# Nanobody variants against a GntR family transcriptional regulator

Target, a GntR family transcriptional regulator: MPKQQYQALADELRKKIESGEWPPGTKLPSRSQLCKDYGVSDTVVGKAMMLLRATGLTETLEGVGVFVAERK

Starting nanobody (VHH), numbered sequentially along the chain: EVQLVESGGGLVQPGGSLTLSCAASGSTSGILLMAWYRQAPGKKRELVAGITSDGSLTYMDSVKGRFTISRDNAKNSVYLQMNSLRAEDTAVYYCAALVKLPNGLEILYWGQGTLVTVSS

Co-folded model of the target and the binder:
Amino acid sequence: MPKQQYQALADELRKKIESGEWPPGTKLPSRSQLCKDYGVSDTVVGKAMMLLRATGLTETLEGVGVFVAERK
Amino acid sequence: EVQLVESGGGLVQPGGSLTLSCAASGSTSGILLMAWYRQAPGKKRELVAGITSDGSLTYMDSVKGRFTISRDNAKNSVYLQMNSLRAEDTAVYYCAALVKLPNGLEILYWGQGTLVTVSS
Repeated sequence: MPKQQYQALADELRKKIESGEWPPGTKLPSRSQLCKDYGVSDTVVGKAMMLLRATGLTETLEGVGVFVAERK
Repeated sequence: EVQLVESGGGLVQPGGSLTLSCAASGSTSGILLMAWYRQAPGKKRELVAGITSDGSLTYMDSVKGRFTISRDNAKNSVYLQMNSLRAEDTAVYYCAALVKLPNGLEILYWGQGTLVTVSS
């Protein structure tokens, strides 16, 4: 089955998190920077971020940003 | 790596005051922001106040006019002066520092927390 753009982006970001390239506590690039870096729309980034948040890989700190979640 | 040590928590009556302190040590040259968060039982952690390296201040609405964040750059420390304390201010207060690393990543470091209890 073809993978949606947001799933492909989420997989790339998950790989960075799981490999330790982005250790726990790392601030993710902004949505605009992710759009730029990966050549995708804001809608695609929003869906990817929702998936990462829903699977517990990231946490949002209001007013500060999105961070790699601490280990459970 | 940055280590953060909070102090100043305790038991206080409504209307009372406390000063929290947070000292940063280790590789502190990349600190972009220091902030206080709090977490009450059963609630999510919330930003209370923050100060950026250029001196910009942020406060949550419910503490404006009652809490003041300040910084001593020589000691790599931030302080939270808490006045007119209310029962709803009861929480564990955490110091946090956002640090830019040489590789370009920004990492948020946390202290272990200090308990503030406001009770009659």

All structures and outcomes described here are computational predictions and may differ from real binding.

## Variant 1: L108M

Binder L108, in CDR3, forms a backbone hydrogen bond with target G25 and packs against target F67. With methionine in its place, predicted affinity is essentially unchanged, and the starting design remains the incumbent, the best design so far. M108 keeps both contacts, probably because it is similarly hydrophobic and close to leucine in size.

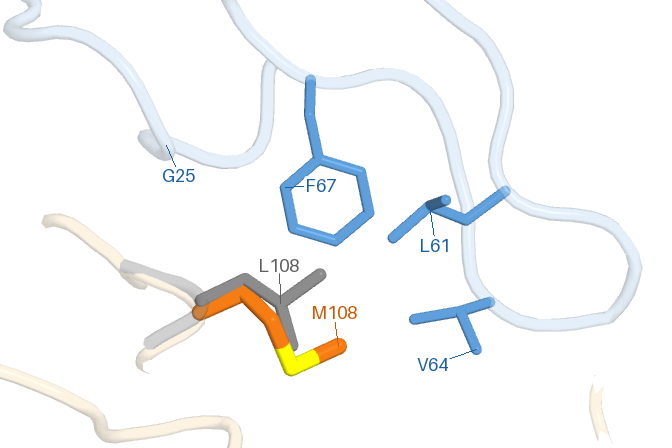
L108M beside target G25, L61, V64 and F67, with the old side chain in gray, the new one in orange and target residues in blue. Each close-up shows one of several predicted models, with close polar atoms joined by dashes; only those that persist from model to model count as bonds in the text.

## Variant 2: I107R

Arginine replaces binder I107, a CDR3 residue that rests against target G25. The variant is inferior by the score and is set aside. R107 cannot be placed reliably. Glycine offers only backbone to lean on, which may suit a compact aliphatic group better than a long, charged one.

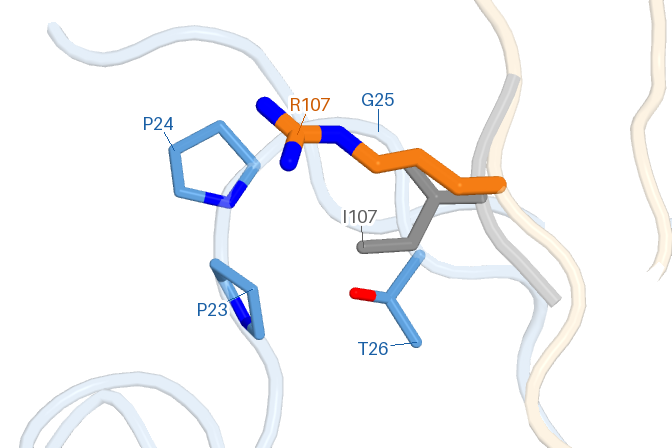
I107R with target P23, P24, G25 and T26.

## Variant 3: I107L

Binder I107, which contacts target G25, is exchanged for its isomer leucine. The variant is about level with the incumbent by the score, so isoleucine stays. L107 still meets G25, and binder L33 gains a contact with target V64. Where the side chain branches appears to matter little at position 107 when size and hydrophobicity are preserved.

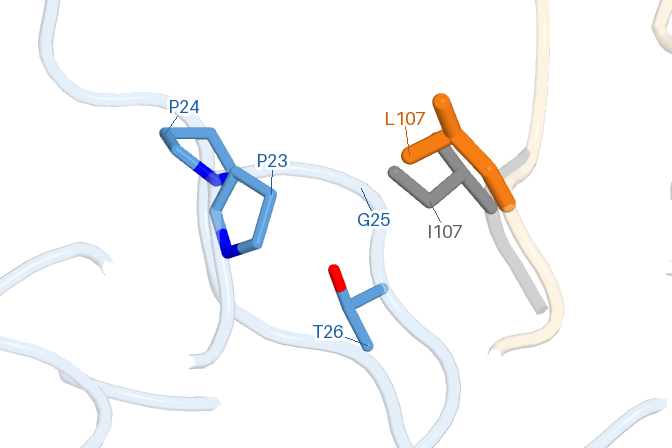
I107L alongside the target segment from P23 to T26.

## Variant 4: I107H

Histidine takes the place of binder I107 against target G25. Predicted affinity decreases, and the incumbent stands. The position of H107 is uncertain, but a flat, polar ring is plausibly a poor stand-in for an aliphatic side chain beside this proline-containing target loop.

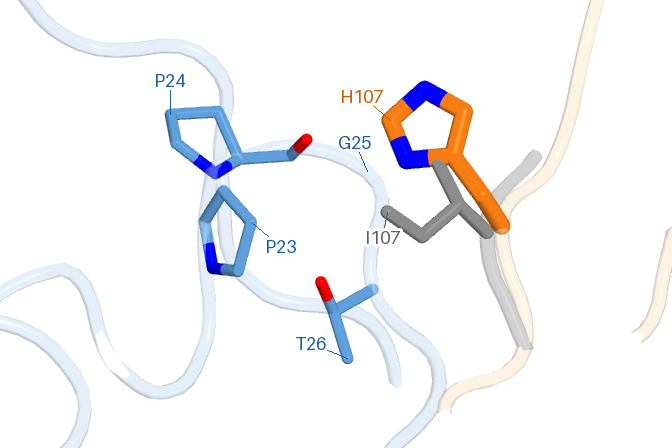
I107H near target P23, P24, G25 and T26.

## Variant 5: L98V/I107L

Two CDR3 residues change together: L98, which packs against target F67, and I107, which touches target G25. The pair is inferior by the score and is not kept. Neither new side chain has a dependable placement. Because I107L alone is neutral, L98V is the likelier cause, perhaps because valine is too short to reach the target as leucine does.

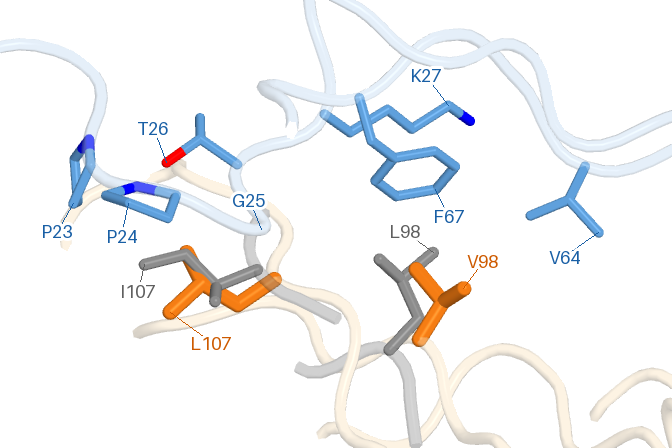
L98V/I107L with target residues including G25, K27, V64 and F67.

## Variant 6: I107Y/L108F

Aromatic residues replace binder I107, next to target G25, and binder L108, which hydrogen-bonds to the G25 backbone and contacts target F67. Predicted affinity decreases, so both original residues stay. The new contacts are unresolved. Two adjacent rings may crowd a stretch where the backbones come close, although their separate effects are unknown.

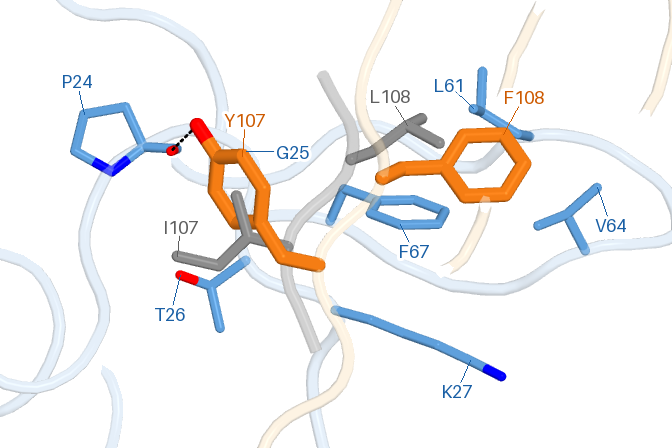
I107Y/L108F with target residues including P24, G25, L61 and F67.

## Variant 7: E106A/L108D

In CDR3, E106 makes a backbone hydrogen bond and a salt bridge with target K27, while L108 engages target G25 and F67. Changing them to alanine and aspartate gives a variant far inferior by the score, which is discarded. Neither residue is positioned with confidence. Alanine cannot pair with the lysine's charge, and aspartate would bring a charge to a hydrophobic patch, so either could contribute.

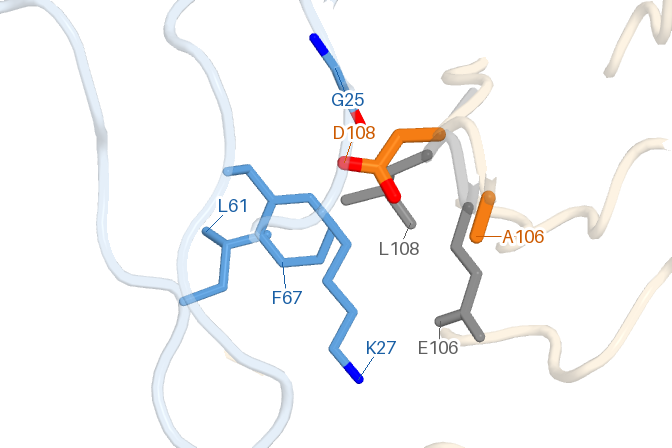
E106A/L108D laid onto the incumbent's pose, with target G25, K27, L61 and F67.

## Variant 8: L33W

Binder L33, in CDR1, only grazes target V64. When tryptophan replaces it, predicted affinity increases, and this variant becomes the incumbent. W33 packs against V64, while the contact between binder framework residue Y37 and target L61 is lost. The large indole probably spans a gap that leucine leaves open, outweighing that loss.

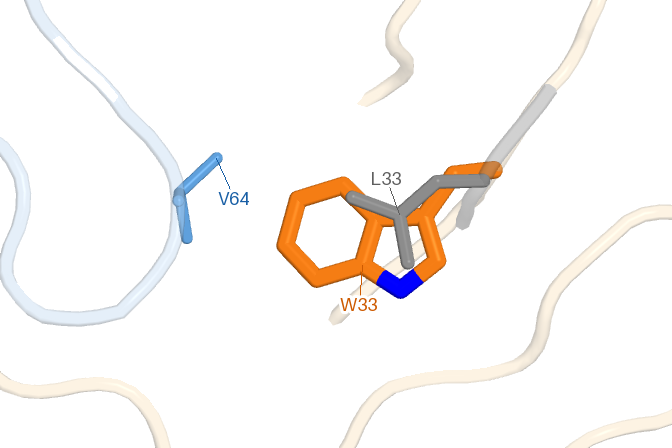
L33W next to target V64.

## Variant 9: L105H/E106K

In the new incumbent, CDR3 residue L105 lies against target W22 and T26, and its neighbor E106 keeps the backbone hydrogen bond with target K27. With histidine and lysine at these positions, predicted affinity decreases sharply, and neither is adopted. No reliable arrangement emerges for them. Lysine may be repelled by K27, and histidine may cover W22 less well than leucine, but the two effects cannot be separated.

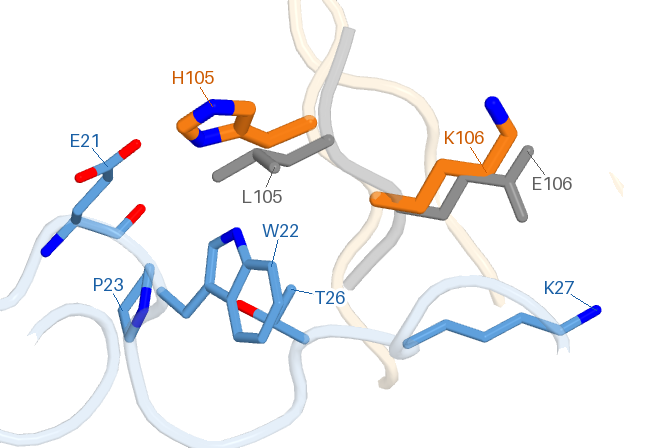
L105H/E106K superimposed on the incumbent's pose, with target E21, W22, P23, T26 and K27.

## Variant 10: I107D

Aspartate is substituted for binder I107, the residue resting on target G25. The variant is far inferior by the score and is dropped. The contacts of D107 cannot be assigned. A short carboxylate is costly to remove from water and would find no complementary charge on glycine, consistent with the apparent aliphatic preference here.

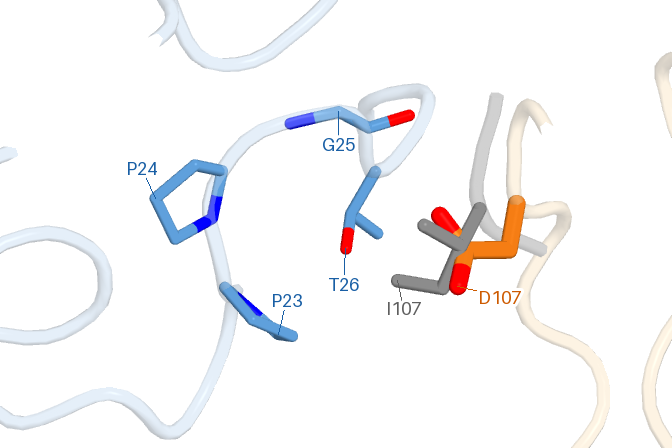
I107D beside target P23, P24, G25 and T26.

## Variant 11: W33Y/L108G

Binder W33, on target V64, becomes tyrosine, and binder L108, at target G25 and F67, becomes glycine. A large decrease in predicted affinity follows, leaving the incumbent in place. Both new residues are poorly defined in the model. Glycine removes a hydrophobic side chain and may loosen the hydrogen-bonded backbone, while tyrosine offers less surface than tryptophan. The loss could come from either.

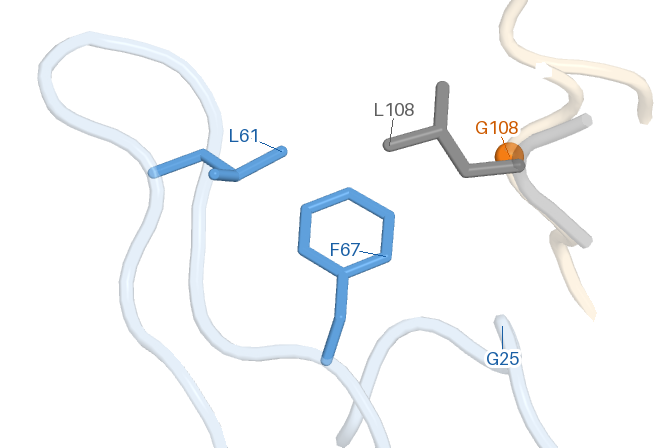
The L108G substitution of this pair, with target G25, L61 and F67.

## Variant 12: T58K

Binder T58, in CDR2, has no persistent contact with the target. The lysine variant is superior by the score and becomes the incumbent, now carrying L33W/T58K. K58 also lacks a steady partner, so direct contacts do not explain the gain. A longer-range attraction to acidic target residues is one possibility.

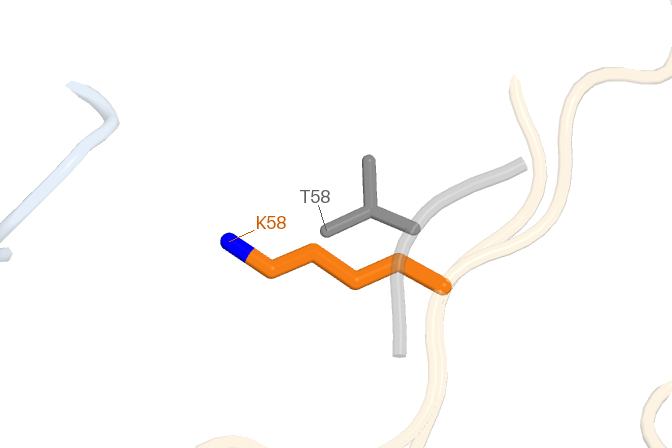
T58K, with no target residue close enough to be drawn.

## Variant 13: E106L

In this incumbent, binder E106 holds target K27 through both a backbone hydrogen bond and a salt bridge. On substitution with leucine, predicted affinity decreases steeply, and glutamate is retained. The model leaves the placement of L106 in doubt. A hydrocarbon side chain offers nothing to the lysine's charged tip, which suggests that polarity matters here.

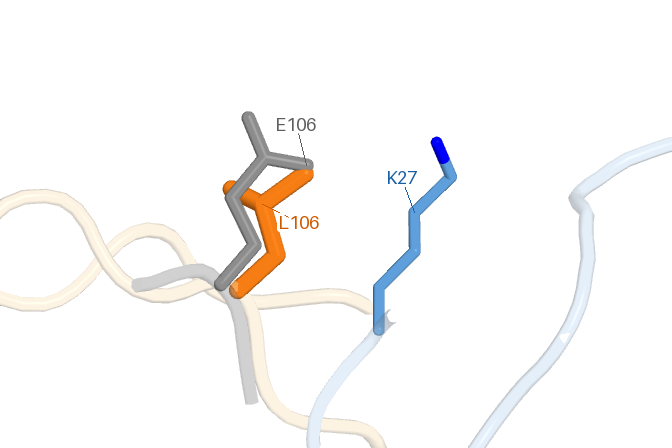
E106L beside target K27.

## Variant 14: E106Y

Tyrosine replaces binder E106, the salt-bridge and backbone partner of target K27. By the score the variant is far inferior, and it is not carried forward. Y106 has no well-determined position. Despite its hydroxyl group, the rigid ring probably cannot follow the lysine as a slender, flexible polar side chain can.

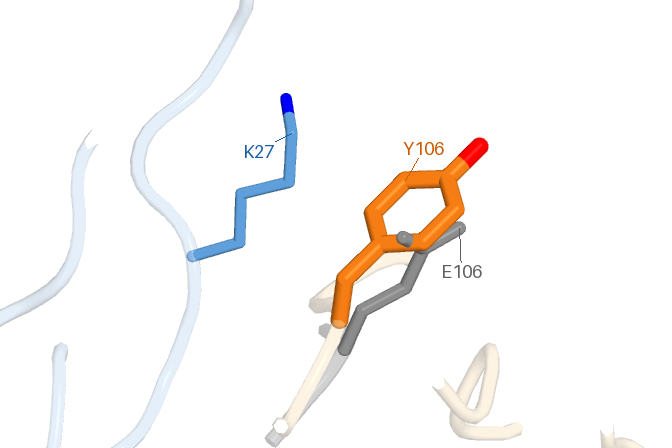
E106Y with target K27.

## Variant 15: L105F

Binder L105, which in this incumbent contacts target W22, becomes phenylalanine. Predicted affinity decreases greatly, so leucine stays. No contacts can be stated with confidence for F105. Since both residues are hydrophobic, the loss more likely reflects size or shape, with the ring perhaps fitting poorly beside W22.

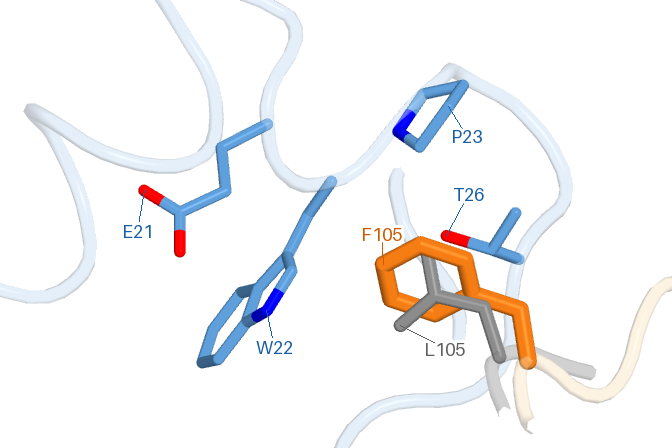
L105F near target E21, W22, P23 and T26.

## Variant 16: L105R/L108F

Arginine replaces binder L105 at target W22, and phenylalanine replaces binder L108 at target G25 and F67. The combination is far inferior by the score, and the incumbent is unchanged. Neither side chain is reliably located. Added length and charge at 105, or added bulk at 108, could be responsible, but neither substitution is tested alone.

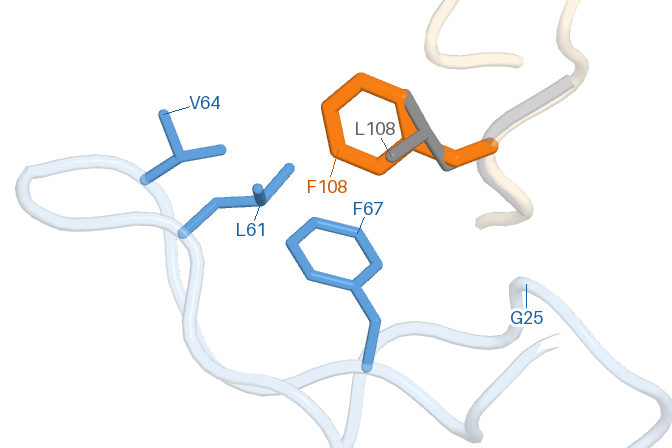
The L108F substitution of this pair, laid onto the incumbent's pose, with target G25, L61, V64 and F67.

## Variant 17: W33M

Methionine is introduced at binder W33, which packs against target V64. Predicted affinity decreases, and tryptophan is kept. M33 still reaches V64, so the presence of that contact does not account for the difference. As with leucine at this position, a narrower side chain may cover less of the target than the indole does.

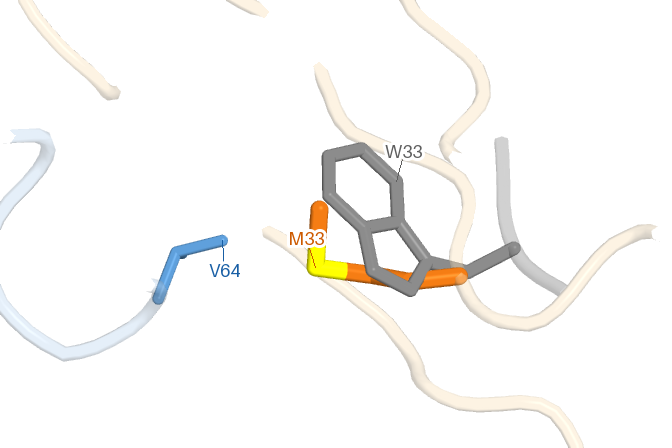
W33M next to target V64.

## Variant 18: E106Q/L108I

Binder E106, joined to target K27 by a backbone hydrogen bond and a salt bridge, becomes glutamine. Binder L108, which bonds to the backbone of target G25 and touches target F67, becomes isoleucine. The variant is superior by the score and takes over as the incumbent.

Both backbone hydrogen bonds persist. Q106 lies along K27 without the salt bridge, and I108 packs against target G25 and L61 instead of F67. Elsewhere, binder W33 gains a contact with target G63, while binder Y37 regains target L61 and hydrogen-bonds to the backbone of target E62. Glutamine preserves the length and polarity of glutamate, and β-branched isoleucine favors an extended backbone. Together they may seat the nanobody slightly differently, though neither can be credited alone.

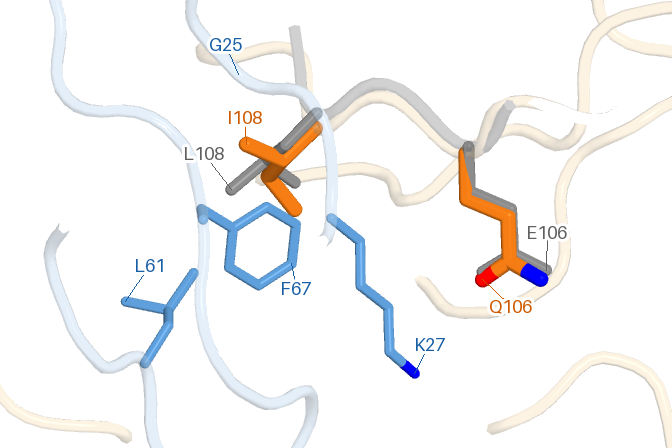
E106Q/L108I with target G25, K27, L61 and F67.

## L33W/T58K/E106Q/L108I

The best design overall carries these four substitutions: EVQLVESGGGLVQPGGSLTLSCAASGSTSGILWMAWYRQAPGKKRELVAGITSDGSLKYMDSVKGRFTISRDNAKNSVYLQMNSLRAEDTAVYYCAALVKLPNGLQIIYWGQGTLVTVSS

It is far superior to the starting design by the score, and its interface is predicted with moderate confidence. CDR3 residues 106 to 108 run along target G25 to K27, and binder L98 contacts target K27 and V64. Framework residues Y37 and W110 join I108 around target L61, while binder W33 rests on target G63. Binder L47 and K58 both touch target E62, with K58 forming a salt bridge that is not seen when T58K is first introduced.

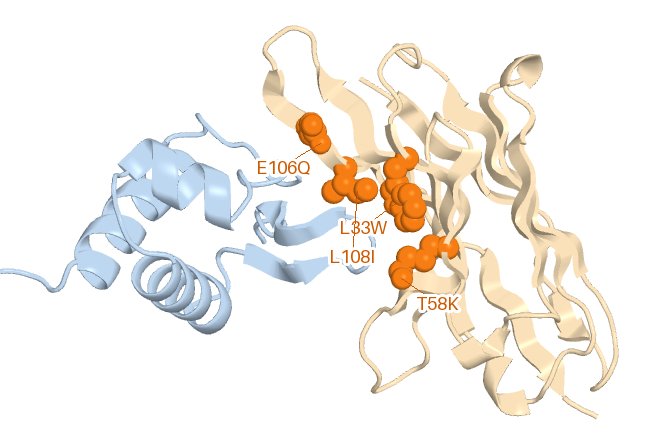
The whole final complex, with the target in pale blue, the binder in pale orange and the side chains that differ from the start as orange spheres.

## What the predictions favor

The predictions favor a CDR3 that hydrogen-bonds to the backbone of target K27 and G25 through binder positions 106 and 108. Position 106 does best with a flexible polar side chain, glutamate or glutamine, and its charge is dispensable at least alongside I108. Position 107 suits isoleucine or leucine. Position 108 suits a medium-sized hydrophobic residue near target L61 and F67: leucine, methionine or, together with Q106, isoleucine. Leucine is preferred among the residues tried at 98 and 105, although L105 is not among the final design's contacts.

Outside CDR3, the predictions favor a broad tryptophan ring at binder position 33, near target G63 and V64, and lysine at 58, within reach of target E62. Binder Y37, L47 and W110 complete the modelled interface but are never varied.

The changes to avoid, as predicted, are charged or polar residues at 107, leucine or tyrosine at 106, phenylalanine at 105 and methionine at 33. Valine at 98, histidine or arginine at 105, alanine or lysine at 106, and glycine, aspartate or phenylalanine at 108 also look unfavorable, though that evidence comes only from paired substitutions.